Tuning a minibinder against UPF0225 protein ETSY2_43950

The starting design was an 80-residue minibinder that met its target, the bacterial UPF0225 protein ETSY2_43950, with two helices and the loop following them.

Target sequence: MTAPMMPTPCPCDSGPDYRACCGRFISGREQPDSAEALMRSRYTAYTQANAEYLMATWHPSQHDGLTADSLRESARALDWQRLEVLHSAGAGQAREGVVEFKAWYRKDGQLSALHERSRFVREGLQWFYVDGQLNPPAQYQKIGRNAPCPCGSGKKYKKCCGV

Starting binder: QQNEQNLSPEELERLRRQREREERFERFYRREARELMKRYLREGMTTEEIREKLERVMQKLRDPFVNFEEVFEEEMRELQ

Modelled complex:
Amino acid sequence: MTAPMMPTPCPCDSGPDYRACCGRFISGREQPDSAEALMRSRYTAYTQANAEYLMATWHPSQHDGLTADSLRESARALDWQRLEVLHSAGAGQAREGVVEFKAWYRKDGQLSALHERSRFVREGLQWFYVDGQLNPPAQYQKIGRNAPCPCGSGKKYKKCCGV
Amino acid sequence: QQNEQNLSPEELERLRRQREREERFERFYRREARELMKRYLREGMTTEEIREKLERVMQKLRDPFVNFEEVFEEEMRELQ
């Protein structure tokens, strides 16, 4: 993306332009301060085929079999259209986070979604993406506040994904 | 199945480019899976051990276009 000095809306659909949103994190000037901010920056990096940022923000425990070239190829295969964040948790002093989202892409002239509920952890001041569940059930909207959280943390919903 | 007869020239070109990307990704996906399966077989892993590990690794490549189970069964059959 070598456009002129005009503002460019951030691909993550948060509202601000790229430089004021995900560009802060992808450039390395700032660190995301929540799981959602990291997730949005990783989506933006996918739209840019920025495999280096994706590797750097992926928790090291998950690097087996993962290469920059394979991530770049995966990112380039998808025609991303927009991002919809459905639920997020993991900000402030939280050490764990969850973000559920739909990343919309076009296939055969139709709009389709990659629907994922992703887990994040914070180590030191840095958030990392860990893993995710594709096509998760819509359990959290029907879950009572005291029920076990569907993310598998072992905590009650109101004290985990319901925060 | 596709309603291509009702598409403008610009829409047809976008669809063609999308199909090309999907075909390239499927070839790439199969190649990566096959190379890993060959490695795991040399390491002495059982078919079920390979399925579990390969699925986790291939999930990381964002595969909304490709059915992992179909790829696994087809490639494993050819390697055995």
């Amino acid at each position: 993306m070598t456009a002129p000095m005009m503002p460019t809306p951030c691909p993550c659909d948060s509202g601000p332009d790229y430089r004021a949103c995900c560009g802060r994190f992808i450039s390395g000037r700032e660190q995301p301060d929540s799981a959602e901010a990291l997730m949005r920056s990783r989506y933006t990096a996918y739209t840019q085929a920025n495999a280096e940022y994706l590797m750097a923000t992926w928790h090291p425990s998950q690097h087996d079999g993962l290469t920059a070239d394979s991530l770049r190829e995966s990112a380039r295969a998808l025609d991303w259209q927009r991002l919809e964040v459905l639920h997020s948790a993991g900000a402030g002093q939280a050490r764990e986070g969850v973000v559920e989202f739909k990343a919309w892409y076009r296939k055969d002239g139709q709009l389709s979604a990659l629907h994922e509920r992703s887990r994040f952890v914070r180590e030191g001041l840095q958030w990392f993406y860990v893993d995710g569940q594709l096509n998760p059930p819509a359990q959290y909207q029907k879950i009572g506040r005291n029920a076990p959280c569907p993310c598998g943390s072992g905590k009650k919903y109101k004290k985990c994904c319901g925060v | 199945q596709q309603n291509e007869q009702n598409l403008s020239p610009e829409e047809l070109e976008r669809l063609r480019r999308q199909r090309e990307r999907e075909e390239r990704f499927e070839r790439f996906y199969r190649r990566e899976a096959r190379e890993l399966m060959k490695r795991y077989l040399r390491e002495g892993m059982t078919t079920e051990e390979i399925r579990e590990k390969l699925e986790r690794v291939m999930q990381k490549l964002r595969d909304p276009f490709v059915n992992f189970e179909e790829v696994f069964e087809e490639e494993m059959r050819e390697l055995q």

The binder's first helix lay along the target helix carrying Ser70 and Ala77 and reached toward the target's Lys107. Its second helix sat against the target loop around Gly65, while its own loop touched the target's Leu78 and Tyr105. All structures and outcomes here were predicted by computer, and none was measured. Each candidate made one swap in the incumbent, the best binder up to that point.

The first candidate, E32H, replaced a glutamate in the first helix that had no steady contact with the target. With this swap, predicted affinity fell sharply. The binder no longer had a reliable placement, and the original contacts offered no explanation.

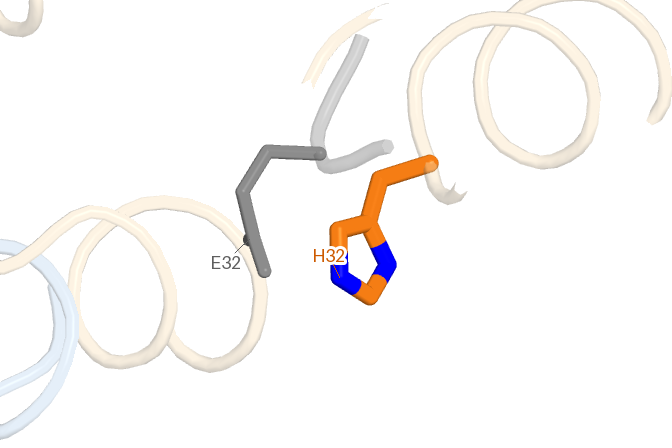
E32H laid onto the incumbent's pose, with the old side chain gray and the new one orange; target residues, blue in these close-ups, are too distant to appear here. Here and below, any dashes link polar atoms that lie close in one sampled model; the text follows the consensus of the predictions, so the two can differ.

E22M changed a first-helix glutamate that rested against the target's Lys107, close to the like charge of Asp108. The mutant's predicted binding was greatly diminished, and no trustworthy pose emerged. Any relief from repulsion may have been outweighed by losing an acid beside the lysine.

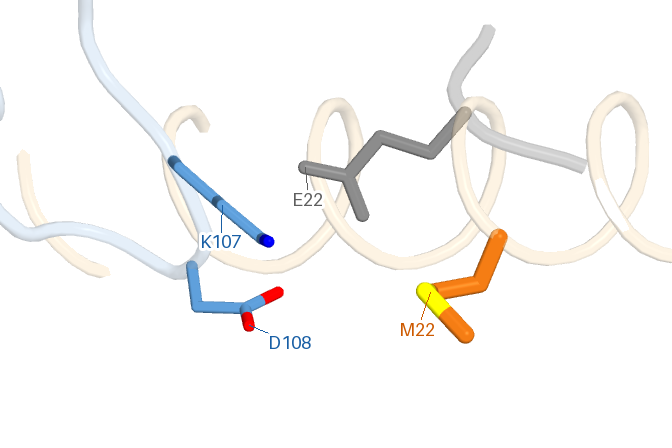
E22M laid onto the incumbent's pose, near target Lys107 and Asp108.

L61S altered a second-helix leucine that packed against the target's Ser70 and made a backbone hydrogen bond to Ser74. In this variant, the modelled hold was far weaker, and the docking became uncertain. Serine could still offer the same backbone, so the missing hydrophobic bulk was the likelier problem.

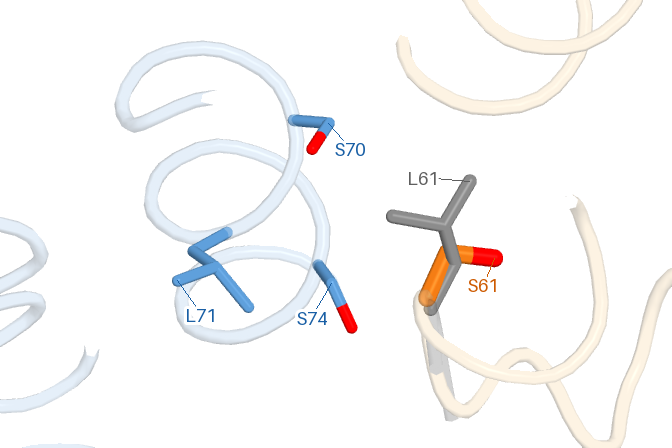
L61S with target Ser70, Leu71 and Ser74.

Next door, K60N replaced a lysine that lay against the target's Trp58, Gln62 and Leu66 and hydrogen bonded to the Gln62 backbone. This one was a drop, predicted to bind far worse. No dependable pose remained. Lysine offers a long greasy stem with a charged tip, and asparagine probably could not substitute for either.

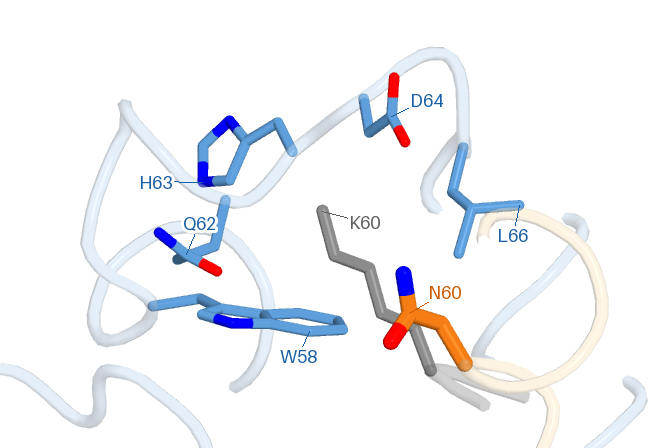
K60N with target Trp58, Gln62, Asp64 and Leu66.

F25D swapped out a first-helix phenylalanine resting on the target's Ser74 and Ala77. Its predicted binding was worse than the incumbent's, and its position on the target was unresolved. A short acid would cover those small residues poorly and might also be repelled by the target's nearby Glu73.

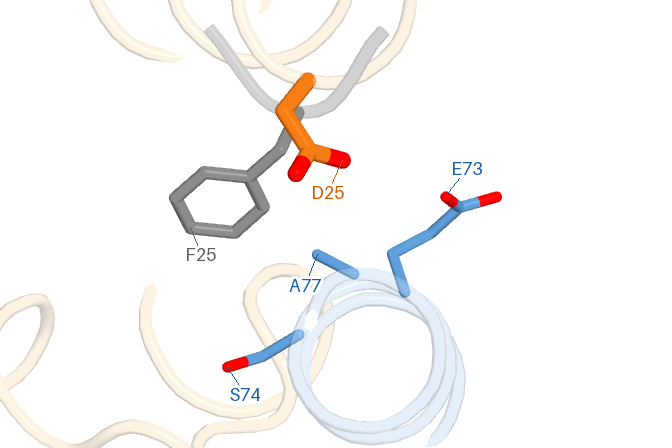
F25D laid onto the incumbent's pose, by target Glu73, Ser74 and Ala77.

F65A trimmed a phenylalanine in the binder's loop that touched the target's Leu78, Tyr105 and Lys107. Computed affinity fell steeply, and the complex could not be modelled with confidence. A lone methyl group presumably left bare the hydrophobic patch that the ring had covered.

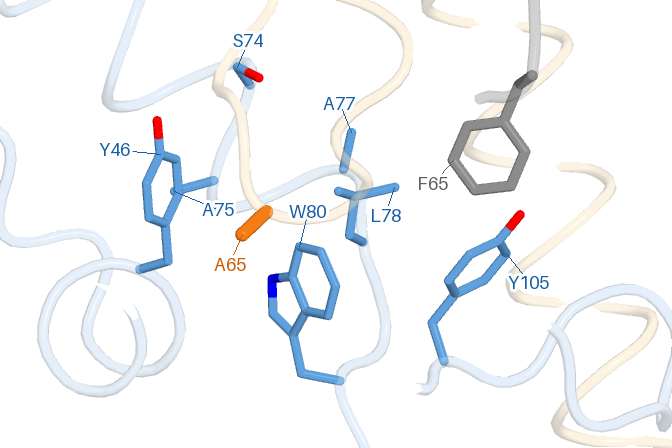
F65A laid onto the incumbent's pose, with target residues including Ala77, Leu78 and Tyr105.

K60Q returned to the lysine lying against the target's Trp58, Gln62 and Leu66. Predicted binding was diminished, again without a convincing pose. Glutamine is longer than asparagine, but neither amide replaced lysine, suggesting that its full reach, its charge or both mattered.

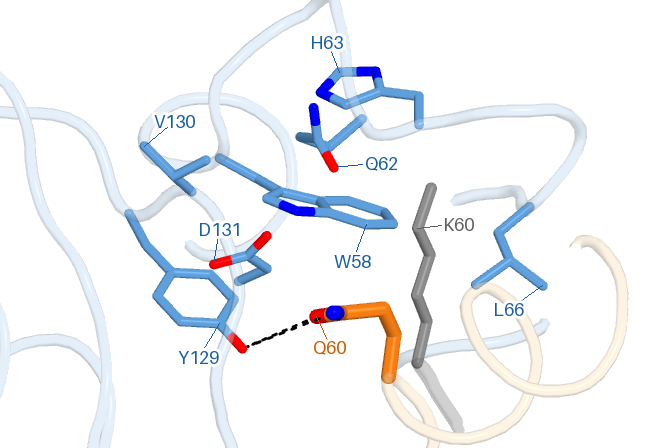
K60Q with target residues including Trp58, Gln62 and Leu66.

V57I added one carbon to a second-helix valine packed against the target's Gly65. The binder's predicted hold was much weaker, with no settled docking. Packing against glycine means packing directly against backbone, so there may have been no spare room.

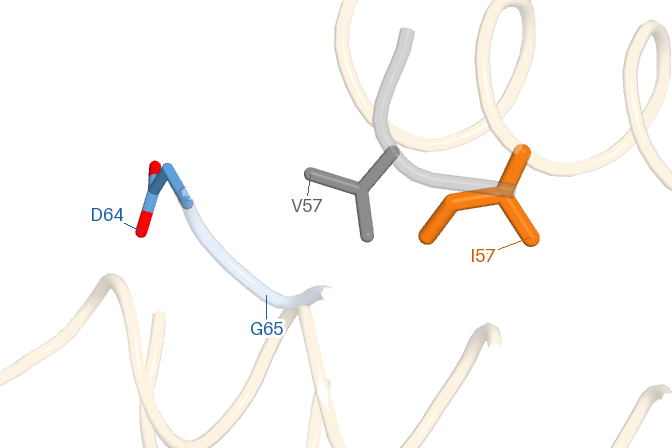
V57I laid onto the incumbent's pose, beside target Asp64 and Gly65.

Q59R replaced a second-helix glutamine that leaned on the target's Leu134. It was a keeper, predicted to bind far better, and became the incumbent. The arginine itself only grazed Leu134. Elsewhere, binder Glu22 formed a salt bridge with target Lys107, binder Phe25 reached target Glu73, and binder Arg62 hydrogen bonded to target Tyr129, although binder Gln18 lost its bond to the target's Arg106 backbone. The benefit seemed to be indirect, perhaps through a shift in how the binder sat.

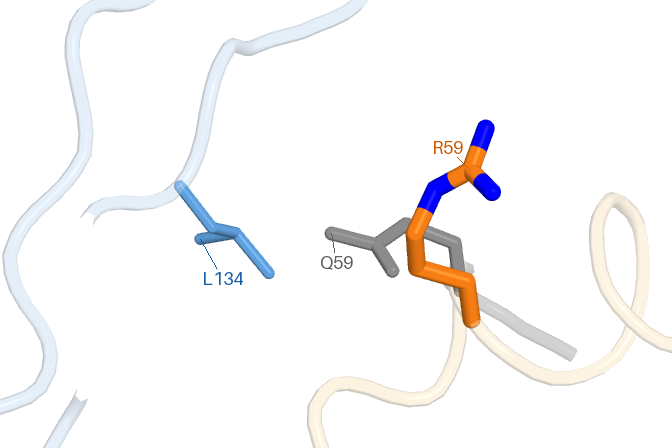
Q59R beside target Leu134.

On that background, E32N changed the glutamate that still lacked a steady partner. Predicted binding was far below the incumbent's, and the pose became unreliable. No lost contact accounted for this, though asparagine's poor fit in helices could have contributed.

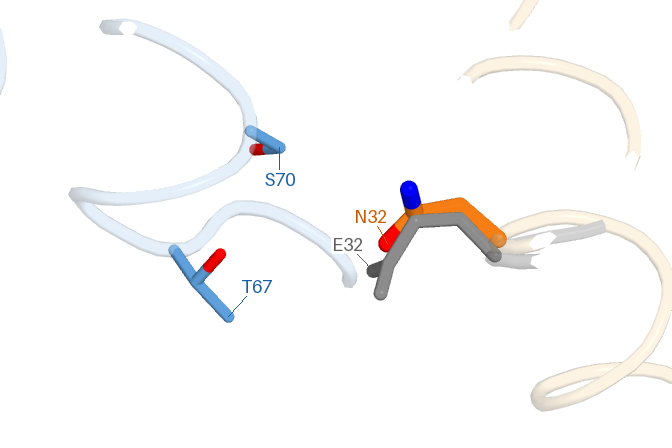
E32N laid onto the incumbent's pose, near target Thr67 and Ser70.

L61F enlarged the leucine that now packed on the target's Ser70 and Ser74. Predicted affinity rose, and the swap joined Q59R in the incumbent. Phenylalanine kept both contacts and the backbone hydrogen bond while also reaching the target's Leu66. Binder Gln18 gained a hydrogen bond to target Asp108 as well. Together with the serine result, this suggested a site that rewarded hydrophobic bulk.

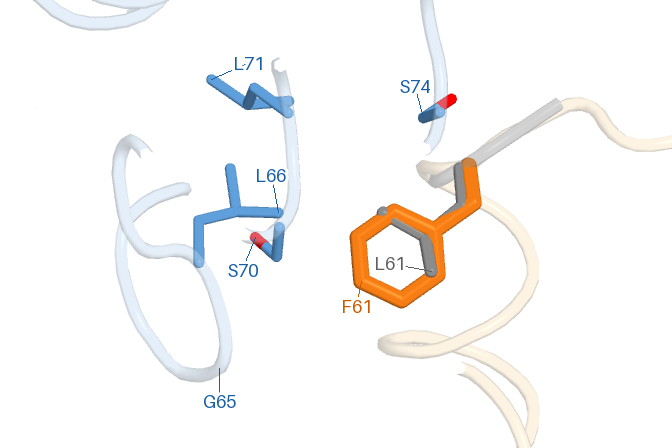
L61F with target residues including Leu66, Ser70 and Ser74.

R39H replaced a first-helix arginine that, in this incumbent, formed a salt bridge with the target's Asp64. The mutant's computed binding was greatly diminished. Histidine made no steady contact, and binder Gln18 lost its hydrogen bonds to target Asp108. Being shorter and mostly uncharged, histidine was probably a poor partner for the aspartate.

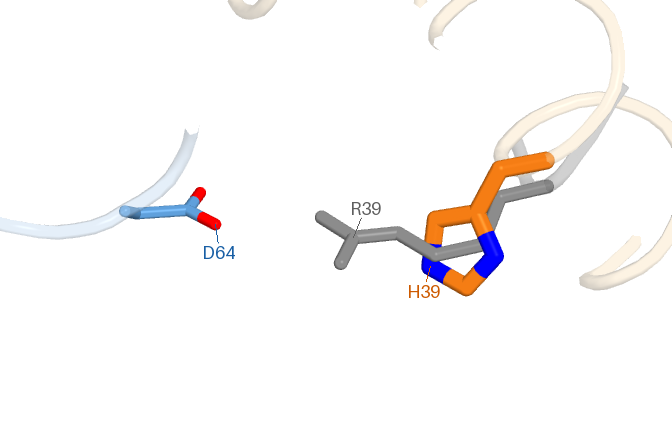
R39H near target Asp64.

R14W changed an arginine early in the first helix that sat near a like charge, the target's Arg106. The variant's predicted hold was far weaker. Yet tryptophan hydrogen bonded to the target's Asp79 and packed against Arg106, Lys107 and Gly109. These contacts did not explain the loss, and showed that an apparently tidier local fit need not improve the prediction.

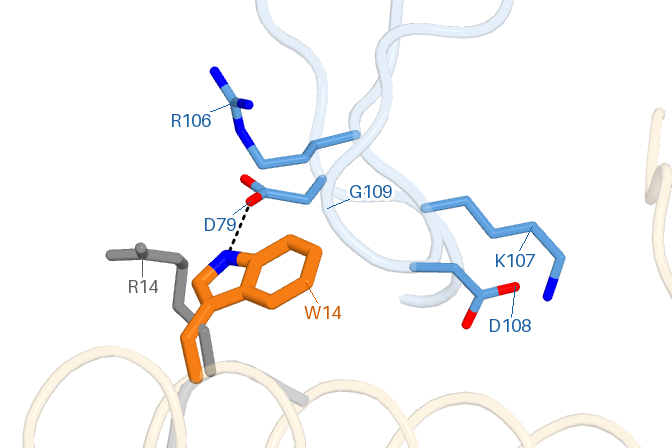
R14W with target residues including Asp79, Arg106, Lys107 and Gly109.

E32H came up again, now alongside Q59R and L61F, with the glutamate still making no steady contact. This time it was a keeper, predicted to bind better, and was carried forward. Histidine hydrogen bonded to the backbone of the target's Gly65, and binder Leu36 packed against that same glycine. Since the identical swap had fared so badly in the starting design, the intervening changes may have positioned the helix to make use of it.

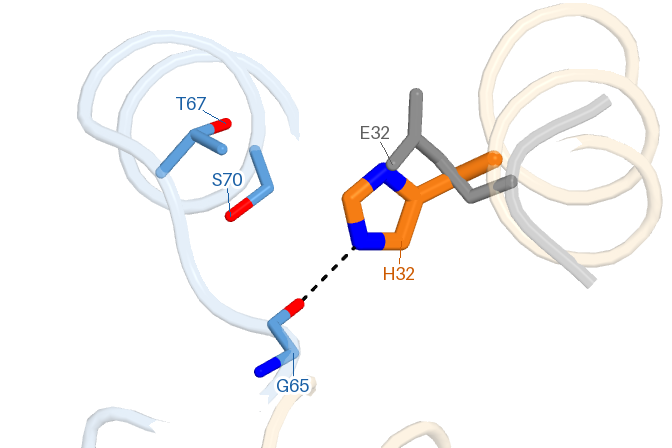
E32H with target Gly65, Thr67 and Ser70.

E22K reversed the charge of the glutamate now paired with the target's Lys107. Predicted binding was worse than the incumbent's. The new lysine found no steady partner, and binder Gln18 lost its packing on Lys107 and a hydrogen bond to target Asp108, despite gaining one to the Gly109 backbone. As with methionine, removing the acid beside a target lysine was the likely cost.

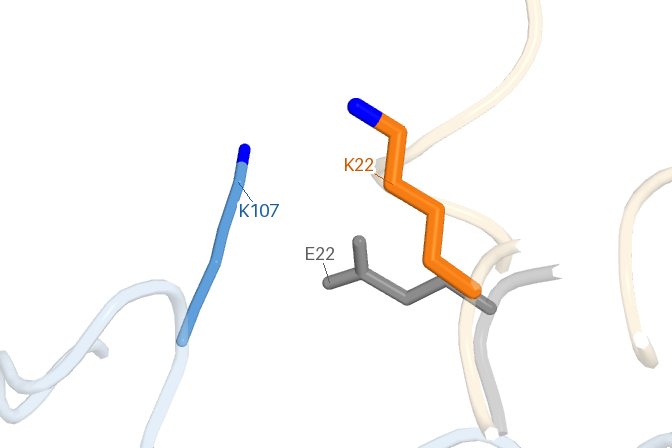
E22K near target Lys107.

Y40M replaced a first-helix tyrosine that only brushed the target's Asp64. Modelled affinity fell sharply. Methionine had no steady target contact, binder Lys60 gained a bond to the Asp64 backbone, and binder Gln18 lost one to target Asp108. These small shifts hardly explained the result; the tyrosine may have helped hold the binder's helices in position.

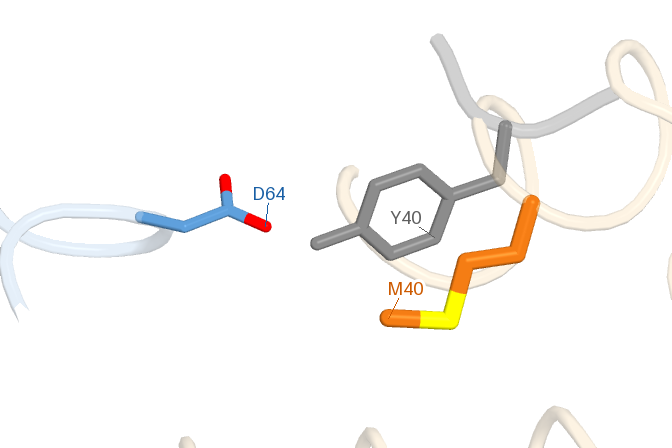
Y40M near target Asp64.

H32V exchanged the histidine that hydrogen bonded to the target's Gly65 backbone. Predicted binding was diminished. Valine made only glancing contact with Gly65, and its side chain cannot form a hydrogen bond. That loss probably outweighed new contacts from binder Arg24 to target Glu73 and from binder Lys60 to the target's Asp64 backbone.

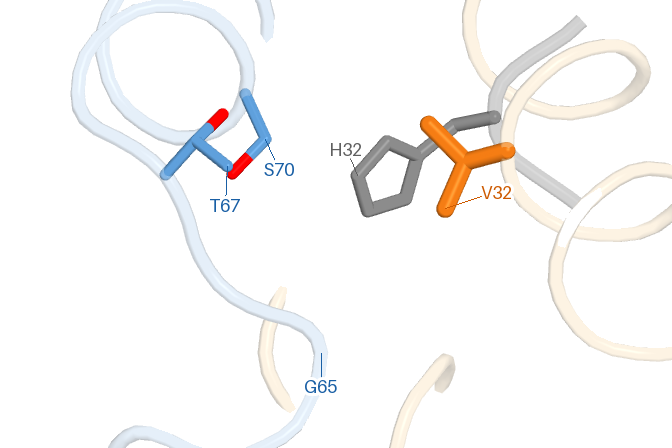
H32V with target Gly65, Thr67 and Ser70.

R24V removed a first-helix arginine that formed a salt bridge with the target's Glu73 while lying near the like-charged Arg76. In this variant, the predicted hold was weaker. Valine scarcely reached Glu73, so the salt bridge had apparently been worth more than the neighboring repulsion cost.

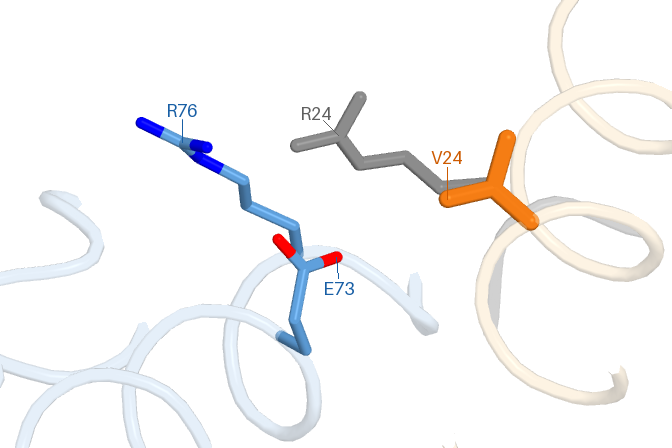
R24V with target Glu73 and Arg76.

The best design overall carried Q59R, L61F and E32H. It was predicted to bind far better than the starting design, with a confidently modelled interface.

Final binder: QQNEQNLSPEELERLRRQREREERFERFYRRHARELMKRYLREGMTTEEIREKLERVMRKFRDPFVNFEEVFEEEMRELQ

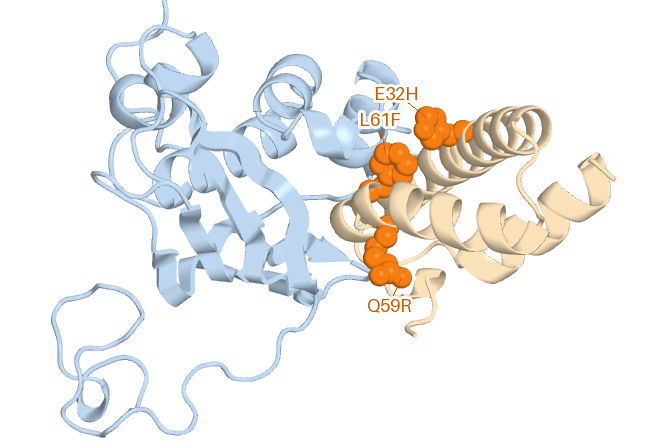
The final complex, with the target pale blue, the binder pale orange and side chains that differ from the start as orange spheres.

For this target, the predictions favored a hydrophobic center made of binder Phe25 over the target's Ser74 and Ala77, binder Phe61 against the target's Leu66, Ser70 and Ser74, and binder Phe65 on the target's Ala77 and Leu78. Along the target loop, they favored the compact Val57 against Gly65, the long, charged Lys60 by Trp58 and the Gln62 backbone, and His32 bonding to the Gly65 backbone, though histidine helped only once Q59R and L61F were present. Binder Phe28, Lys53, Arg62 and Pro64 also contributed contacts but were never varied.

Around that center, the predictions favored complementary charges: an acid at binder position 22 for target Lys107, and arginines at binder positions 24 and 39 for target Glu73 and Asp64, although the latter bridge was not seen in the final model. They also preferred binder Arg59, Arg14 and Tyr40 to the alternatives tried, for reasons the direct contacts left unclear. The changes they disfavored were shrinking the central hydrophobic side chains, enlarging Val57, replacing Lys60 with an amide, and giving up a useful charge just because a like charge sat nearby.